The target was Ribonuclease HI from Bdellovibrio sp.

Target sequence: MKVNILHSFIKRLKFLGRYENSFQIYTDGSHKGRWGSWAFVIVRDGKTIHESSGRARHTSSHRMEFYAALVALAYFYQKFDRGTAVEICSDSKVLINTMTKPQIRLGLNADQIEDLKVLTFNKNIQWTWIKAHAGHVFNERCDQLCIEARA

Starting minibinder: MKTITIRGKVKKASAERAKEIAKDVAKAAGGTTKVTVKLEDDDDDPEFVQMTVDFTTDLDNAWLLVVAYRRAMRQDAGGYDDFLVMLEDA

A model of the two together, with the target as the first chain:
Amino acid sequence: MKVNILHSFIKRLKFLGRYENSFQIYTDGSHKGRWGSWAFVIVRDGKTIHESSGRARHTSSHRMEFYAALVALAYFYQKFDRGTAVEICSDSKVLINTMTKPQIRLGLNADQIEDLKVLTFNKNIQWTWIKAHAGHVFNERCDQLCIEARA
Amino acid sequence: MKTITIRGKVKKASAERAKEIAKDVAKAAGGTTKVTVKLEDDDDDPEFVQMTVDFTTDLDNAWLLVVAYRRAMRQDAGGYDDFLVMLEDA
């Protein structure tokens, strides 16, 4: 068996295990006109167990992306033990890079970055970037919730 | 043990206060938290120094050191608050 094939097989086994006992949270943030909005969808074993959304003024899409993740994880750890494994799925490269890179810059939005880093410290979280509008049904649900929240 | 490194520029006039803040944060965090502060002249910006703050800690949440330091620096020191932060296992 070639090394690349073994790597792919092991990766598939880990993925399958996640679906059997895994939590995923899809988050989204957006801004149009005077309103930003945020949404999250919590998924357990492929099924939605909770949805939430809201809107805000005097904000930006980037701040809404961070805020969506913050409120989603705050809710999650109110409901489930802080050792519970969860995958955060977002189409925001800024969010994913900030939460996964070893060195980060605390410039703009330092307040939200600090809050999210404190909340997630030593938590069992996988951060996964997903492509927007690429058939991720739960991400599309977050998009719809954001549109409705601004209405 | 975790190591947290905070890097940024601070005004020379604020450098001693920035150093005091780092020591105060480590002291407030408790007996296992240690701090080292390095200040180096900035050849390109003579009104500024390059600051490196290294915390070593076994705090349950080491990011609280970053929060405490950045907020105290914003309130008191008047330098740059555009910090680079790195967290590592010791």

All structures and binding outcomes here were predicted by computer, not measured.

The first round put tyrosine in place of the binder's Lys2 and alanine in place of Asp24, and computed binding went up. Tyr2, on the first strand, kept lysine's contact with target Phe121 and added a hydrogen bond to Asn122, as suits a ring bearing a hydroxyl. Position 24 made no lasting target contact, so tyrosine was the likelier contributor. This variant became the parent sequence.

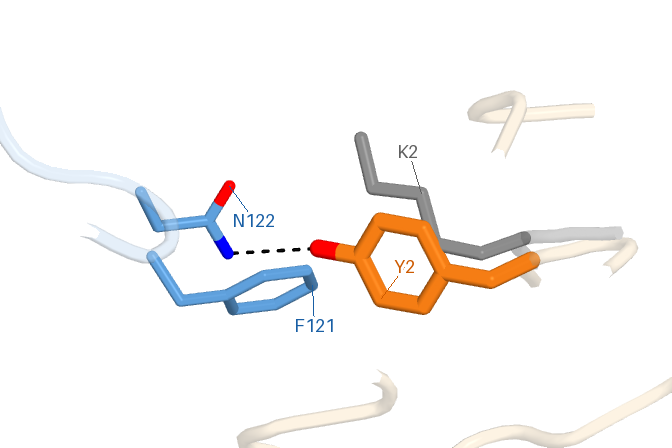
Tyrosine in place of Lys2 near Phe121 and Asn122, with the old side chain gray, the new one orange and target residues blue. The close-ups each come from a single predicted structure, whose polar contacts are dashed; a bond that most other predictions lack is treated as absent in the text.

With histidine in place of Trp63 and valine in place of Leu87, the binder was predicted to bind far worse. Trp63, on the second helix, had spanned target Ile104, Lys117, Val118 and Phe121, which Leu87 also touched. No reliable complex emerged, perhaps because both smaller side chains left this largely nonpolar patch uncovered.

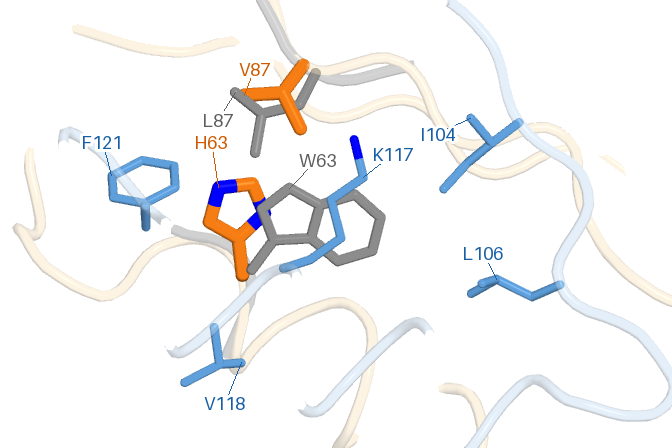
Histidine in place of Trp63 and valine in place of Leu87, overlaid on the earlier pose near target Ile104, Lys117, Val118 and Phe121.

Threonine in place of Tyr2 and tyrosine in place of Asp60 scored far below the parent sequence. The binder's placement became uncertain. Threonine may have been too short to reach target Phe121 and Asn122 as tyrosine had, while loop residue Asp60 had only grazed that pair.

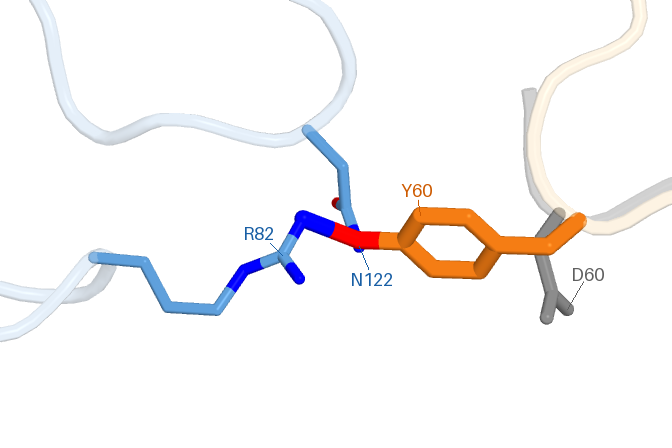
Tyrosine in place of Asp60, with target Arg82 and Asn122.

Computed binding fell sharply with methionine in place of Ala62 and phenylalanine in place of Trp63. Again, no dependable pose was found. Methionine may have crowded target Phe121, where alanine had rested, or phenylalanine may have covered too little of tryptophan's broad footprint.

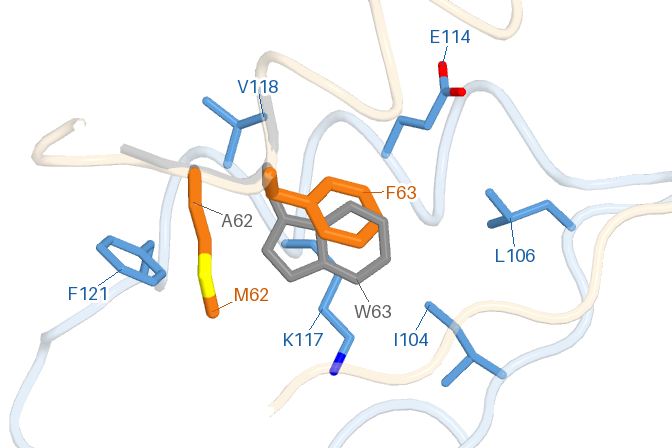
Methionine in place of Ala62 and phenylalanine in place of Trp63, near target Ile104, Lys117, Val118 and Phe121.

The next round, histidine in place of Tyr2 and leucine in place of Asn61, was computed to be strongly unfavorable. Both still touched target Phe121, but the hydrogen bonds from position 2 to Asn122 and from loop position 61 to the Val118 backbone disappeared. Leucine's side chain cannot form such bonds, and a new one from the binder's Asp60 backbone to Asn122 apparently did not compensate.

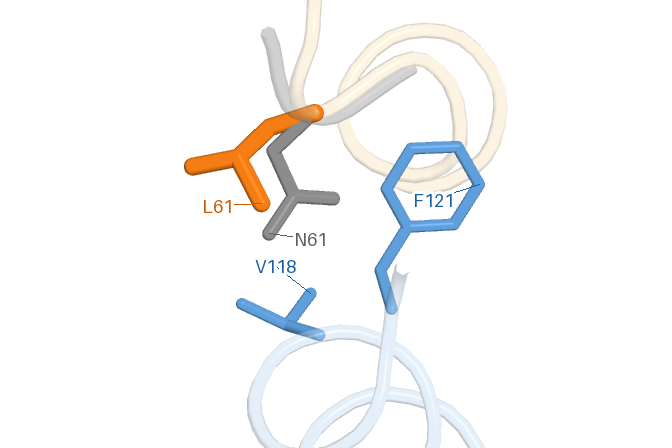
Leucine in place of Asn61, beside target Val118 and Phe121.

Leucine in place of Tyr2 and glycine in place of Asp82 lowered computed binding. Leu2 kept the contact with target Phe121 but lost the bond to Asn122. In the binder's loop, Gly82 traded a salt bridge with target Arg105 for backbone hydrogen bonds to Arg105 and Leu106. Either change could have been responsible.

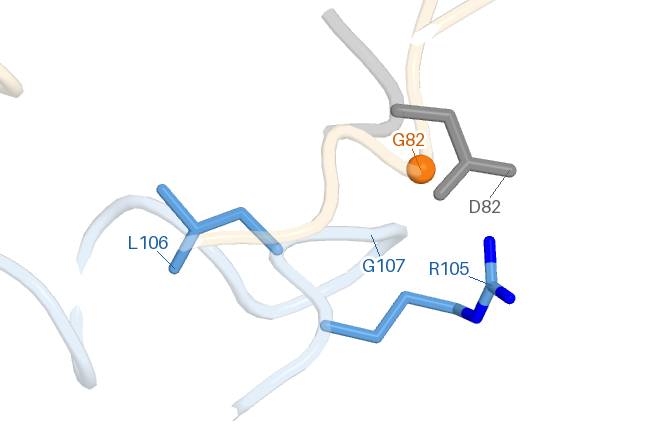
Glycine in place of Asp82, with target Arg105, Leu106 and Gly107.

A variant with phenylalanine in place of Leu84 and leucine in place of Val85 was predicted to bind much worse. Both sat on the fourth strand, which paired with a target strand. Leu85 retained the backbone bond to target Ile104 and the contact with Leu106, but Phe84 lost leucine's contact with Arg105 and only brushed Ile104. The larger side chains may have fitted this junction poorly.

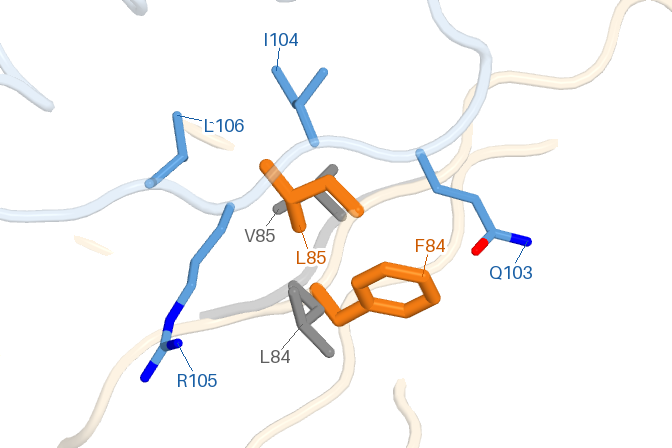
Phenylalanine in place of Leu84 and leucine in place of Val85, along target Gln103 to Leu106.

Histidine in place of Val67 and threonine in place of Phe83 scored below the parent sequence. Helix residue His67 hydrogen-bonded to target Glu114, which valine had simply leaned against, but the binder's Arg70 lost its packing against Ala110 and Glu114. Thr83 preserved the loop's backbone bond to target Leu106, though a polar side chain may have been a poor neighbor for leucine.

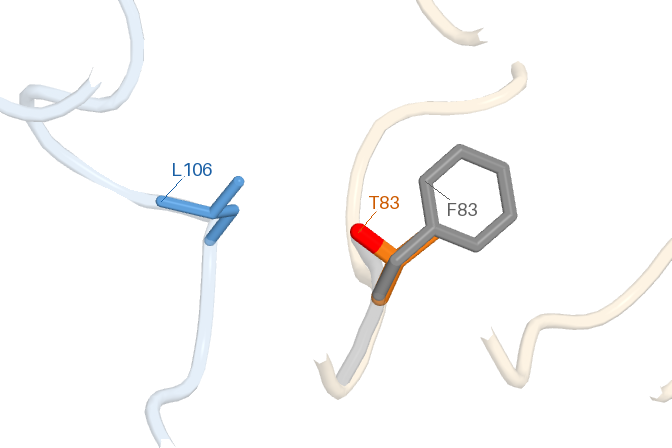
Threonine in place of Phe83, beside target Leu106.

Computed binding dropped steeply with methionine in place of Asn61 and tyrosine in place of Arg70. The complex could not be modelled reliably. Arg70, on the second helix, had lain against target Leu106, Ala110 and Glu114 and formed a salt bridge with the glutamate. Tyrosine lacked that charge, and methionine lacked the amide suited to bonding with the Val118 backbone.

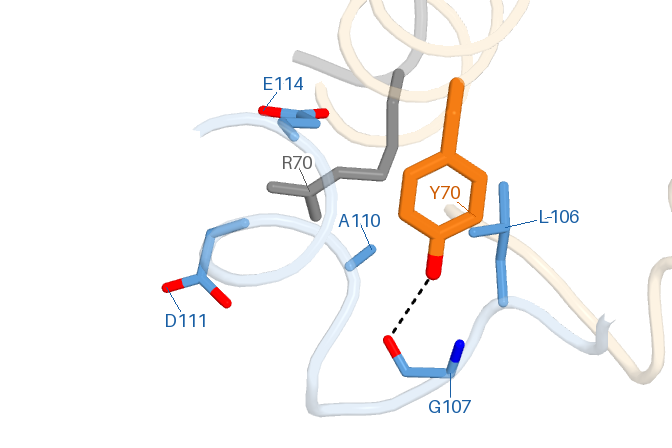
Tyrosine in place of Arg70, near target Leu106, Ala110, Asp111 and Glu114.

Tryptophan in place of Val66 and glutamine in place of Arg70 were also computed to be highly unfavorable. No convincing pose resulted. Neutral glutamine could not keep the salt bridge to target Glu114, and tryptophan may have been too bulky where valine had only skimmed Leu106 and Glu114.

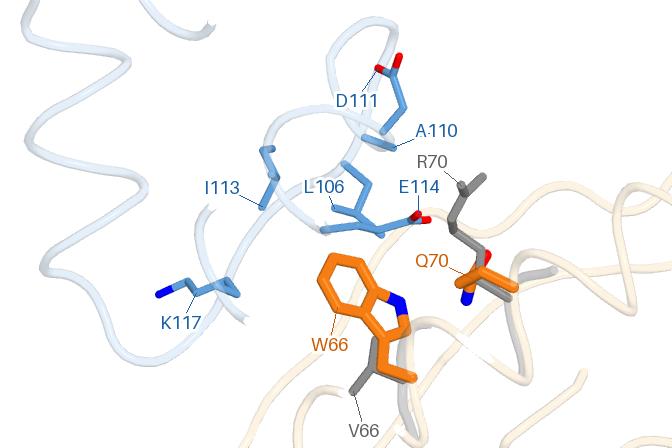
Tryptophan in place of Val66 and glutamine in place of Arg70, near target Leu106, Ala110 and Glu114.

With isoleucine in place of Phe83 and arginine in place of Met86, the binder was predicted to bind better. Ile83 kept the backbone bond to target Leu106 and added nonpolar contact with it. Arg86 lay along target Pro102 and Gln103, which methionine had scarcely reached. Closer packing at either site could have explained the gain, and both substitutions entered the parent sequence.

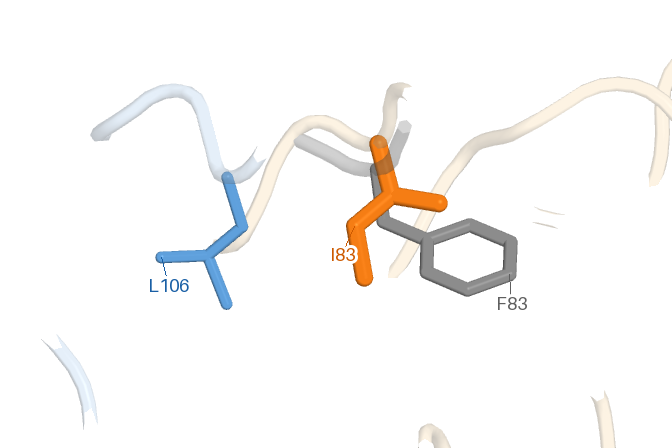
Isoleucine in place of Phe83, beside target Leu106.

Phenylalanine in place of Leu64 and leucine in place of Val67 sent computed binding down. Phe64 met target Val118 as leucine had, while Leu67 made only glancing contact with Glu114 and Val118. Extra bulk on this helix face apparently brought no closer fit.

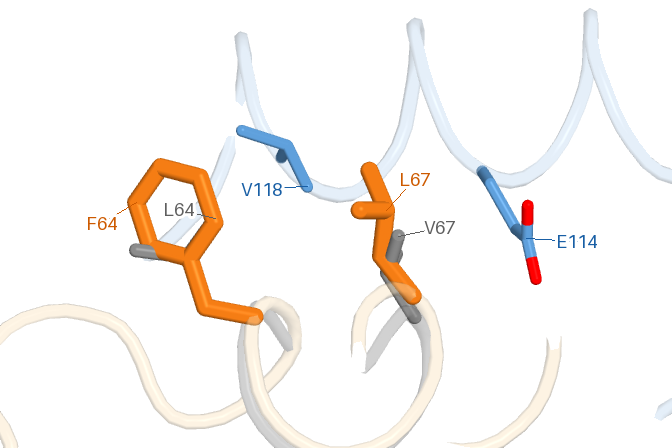
Phenylalanine in place of Leu64 and leucine in place of Val67, facing target Glu114 and Val118.

Combining leucine in place of Tyr2 with phenylalanine in place of Leu64 scored far below the parent sequence. Phe64 still touched target Val118. As in the earlier Leu2 variant, the bond to target Asn122 vanished and the binder's Leu87 lost contact with Phe121, suggesting that tyrosine helped organize this corner.

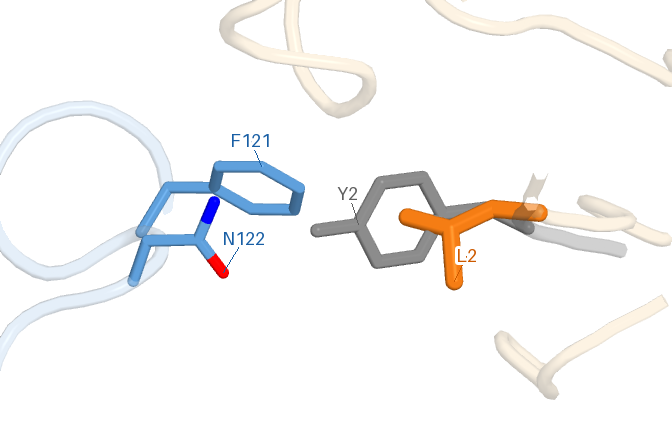
Leucine in place of Tyr2, with target Phe121 and Asn122.

Valine in place of Met51 and proline in place of Ala62 were computed to be favorable. Position 51, on the third strand, stayed clear of the target, and Pro62 touched target Phe121 as alanine had. The binder's Arg70 regained contact with Ala110, but other contacts lapsed, including the salt bridge from Asp82 to target Arg105. The contacts did not explain the gain, though proline may have stiffened the start of the helix. Both substitutions were carried forward.

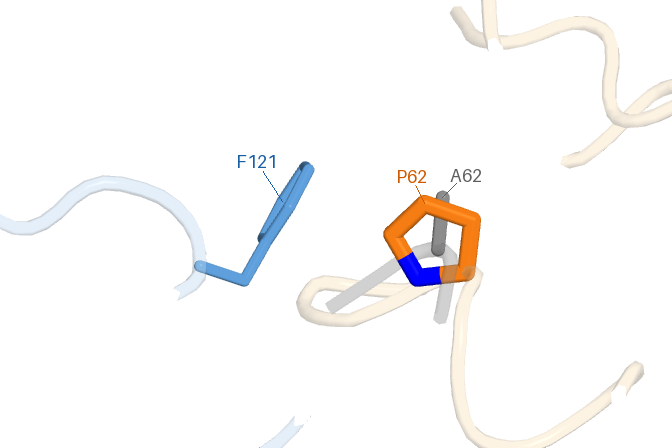
Proline in place of Ala62, beside target Phe121.

Computed binding went down with alanine in place of Asp60 and aspartate in place of Asn61. Position 60 remained peripheral. Asp61 still touched target Phe121 but lost the hydrogen bond to the Val118 backbone, probably because a carboxylate cannot donate one as an amide can.

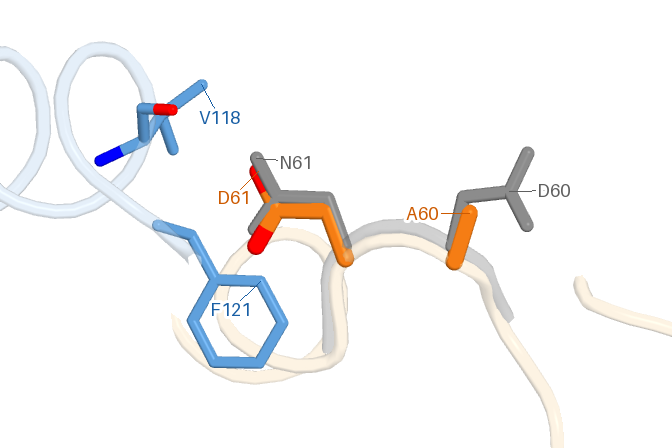
Alanine in place of Asp60 and aspartate in place of Asn61, near target Val118 and Phe121.

The best design carried Tyr2, Ala24, Val51, Pro62, Ile83 and Arg86. It was predicted to bind far better than the starting sequence, with a confidently modelled interface.

Final sequence: MYTITIRGKVKKASAERAKEIAKAVAKAAGGTTKVTVKLEDDDDDPEFVQVTVDFTTDLDNPWLLVVAYRRAMRQDAGGYDDILVRLEDA

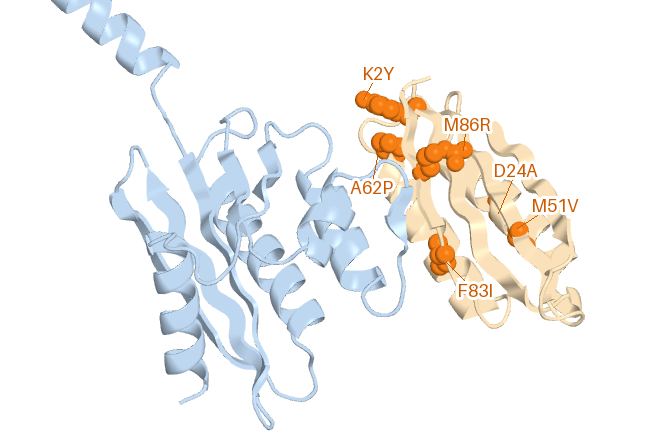
The final complex, with the target pale blue, the binder pale orange and substituted side chains as orange spheres.

Because substitutions came in pairs, individual preferences remained inferences. The predictions favored surrounding target Phe121 with the binder's Tyr2, Pro62, Leu87 and a broad Trp63, which also covered Ile104, Lys117 and Val118. They favored a hydroxyl at binder position 2 for target Asn122, an amide at 61 for the Val118 backbone, and a positive charge at 70 for Glu114. Along the target's Gln103 to Leu106, they favored backbone pairing through Ile83 and Val85, with Leu84 and Arg86 lying alongside. The changes to avoid, by these predictions, were shrinking Trp63, removing those polar partners, and adding bulk at binder positions 64, 66, 67, 84 or 85.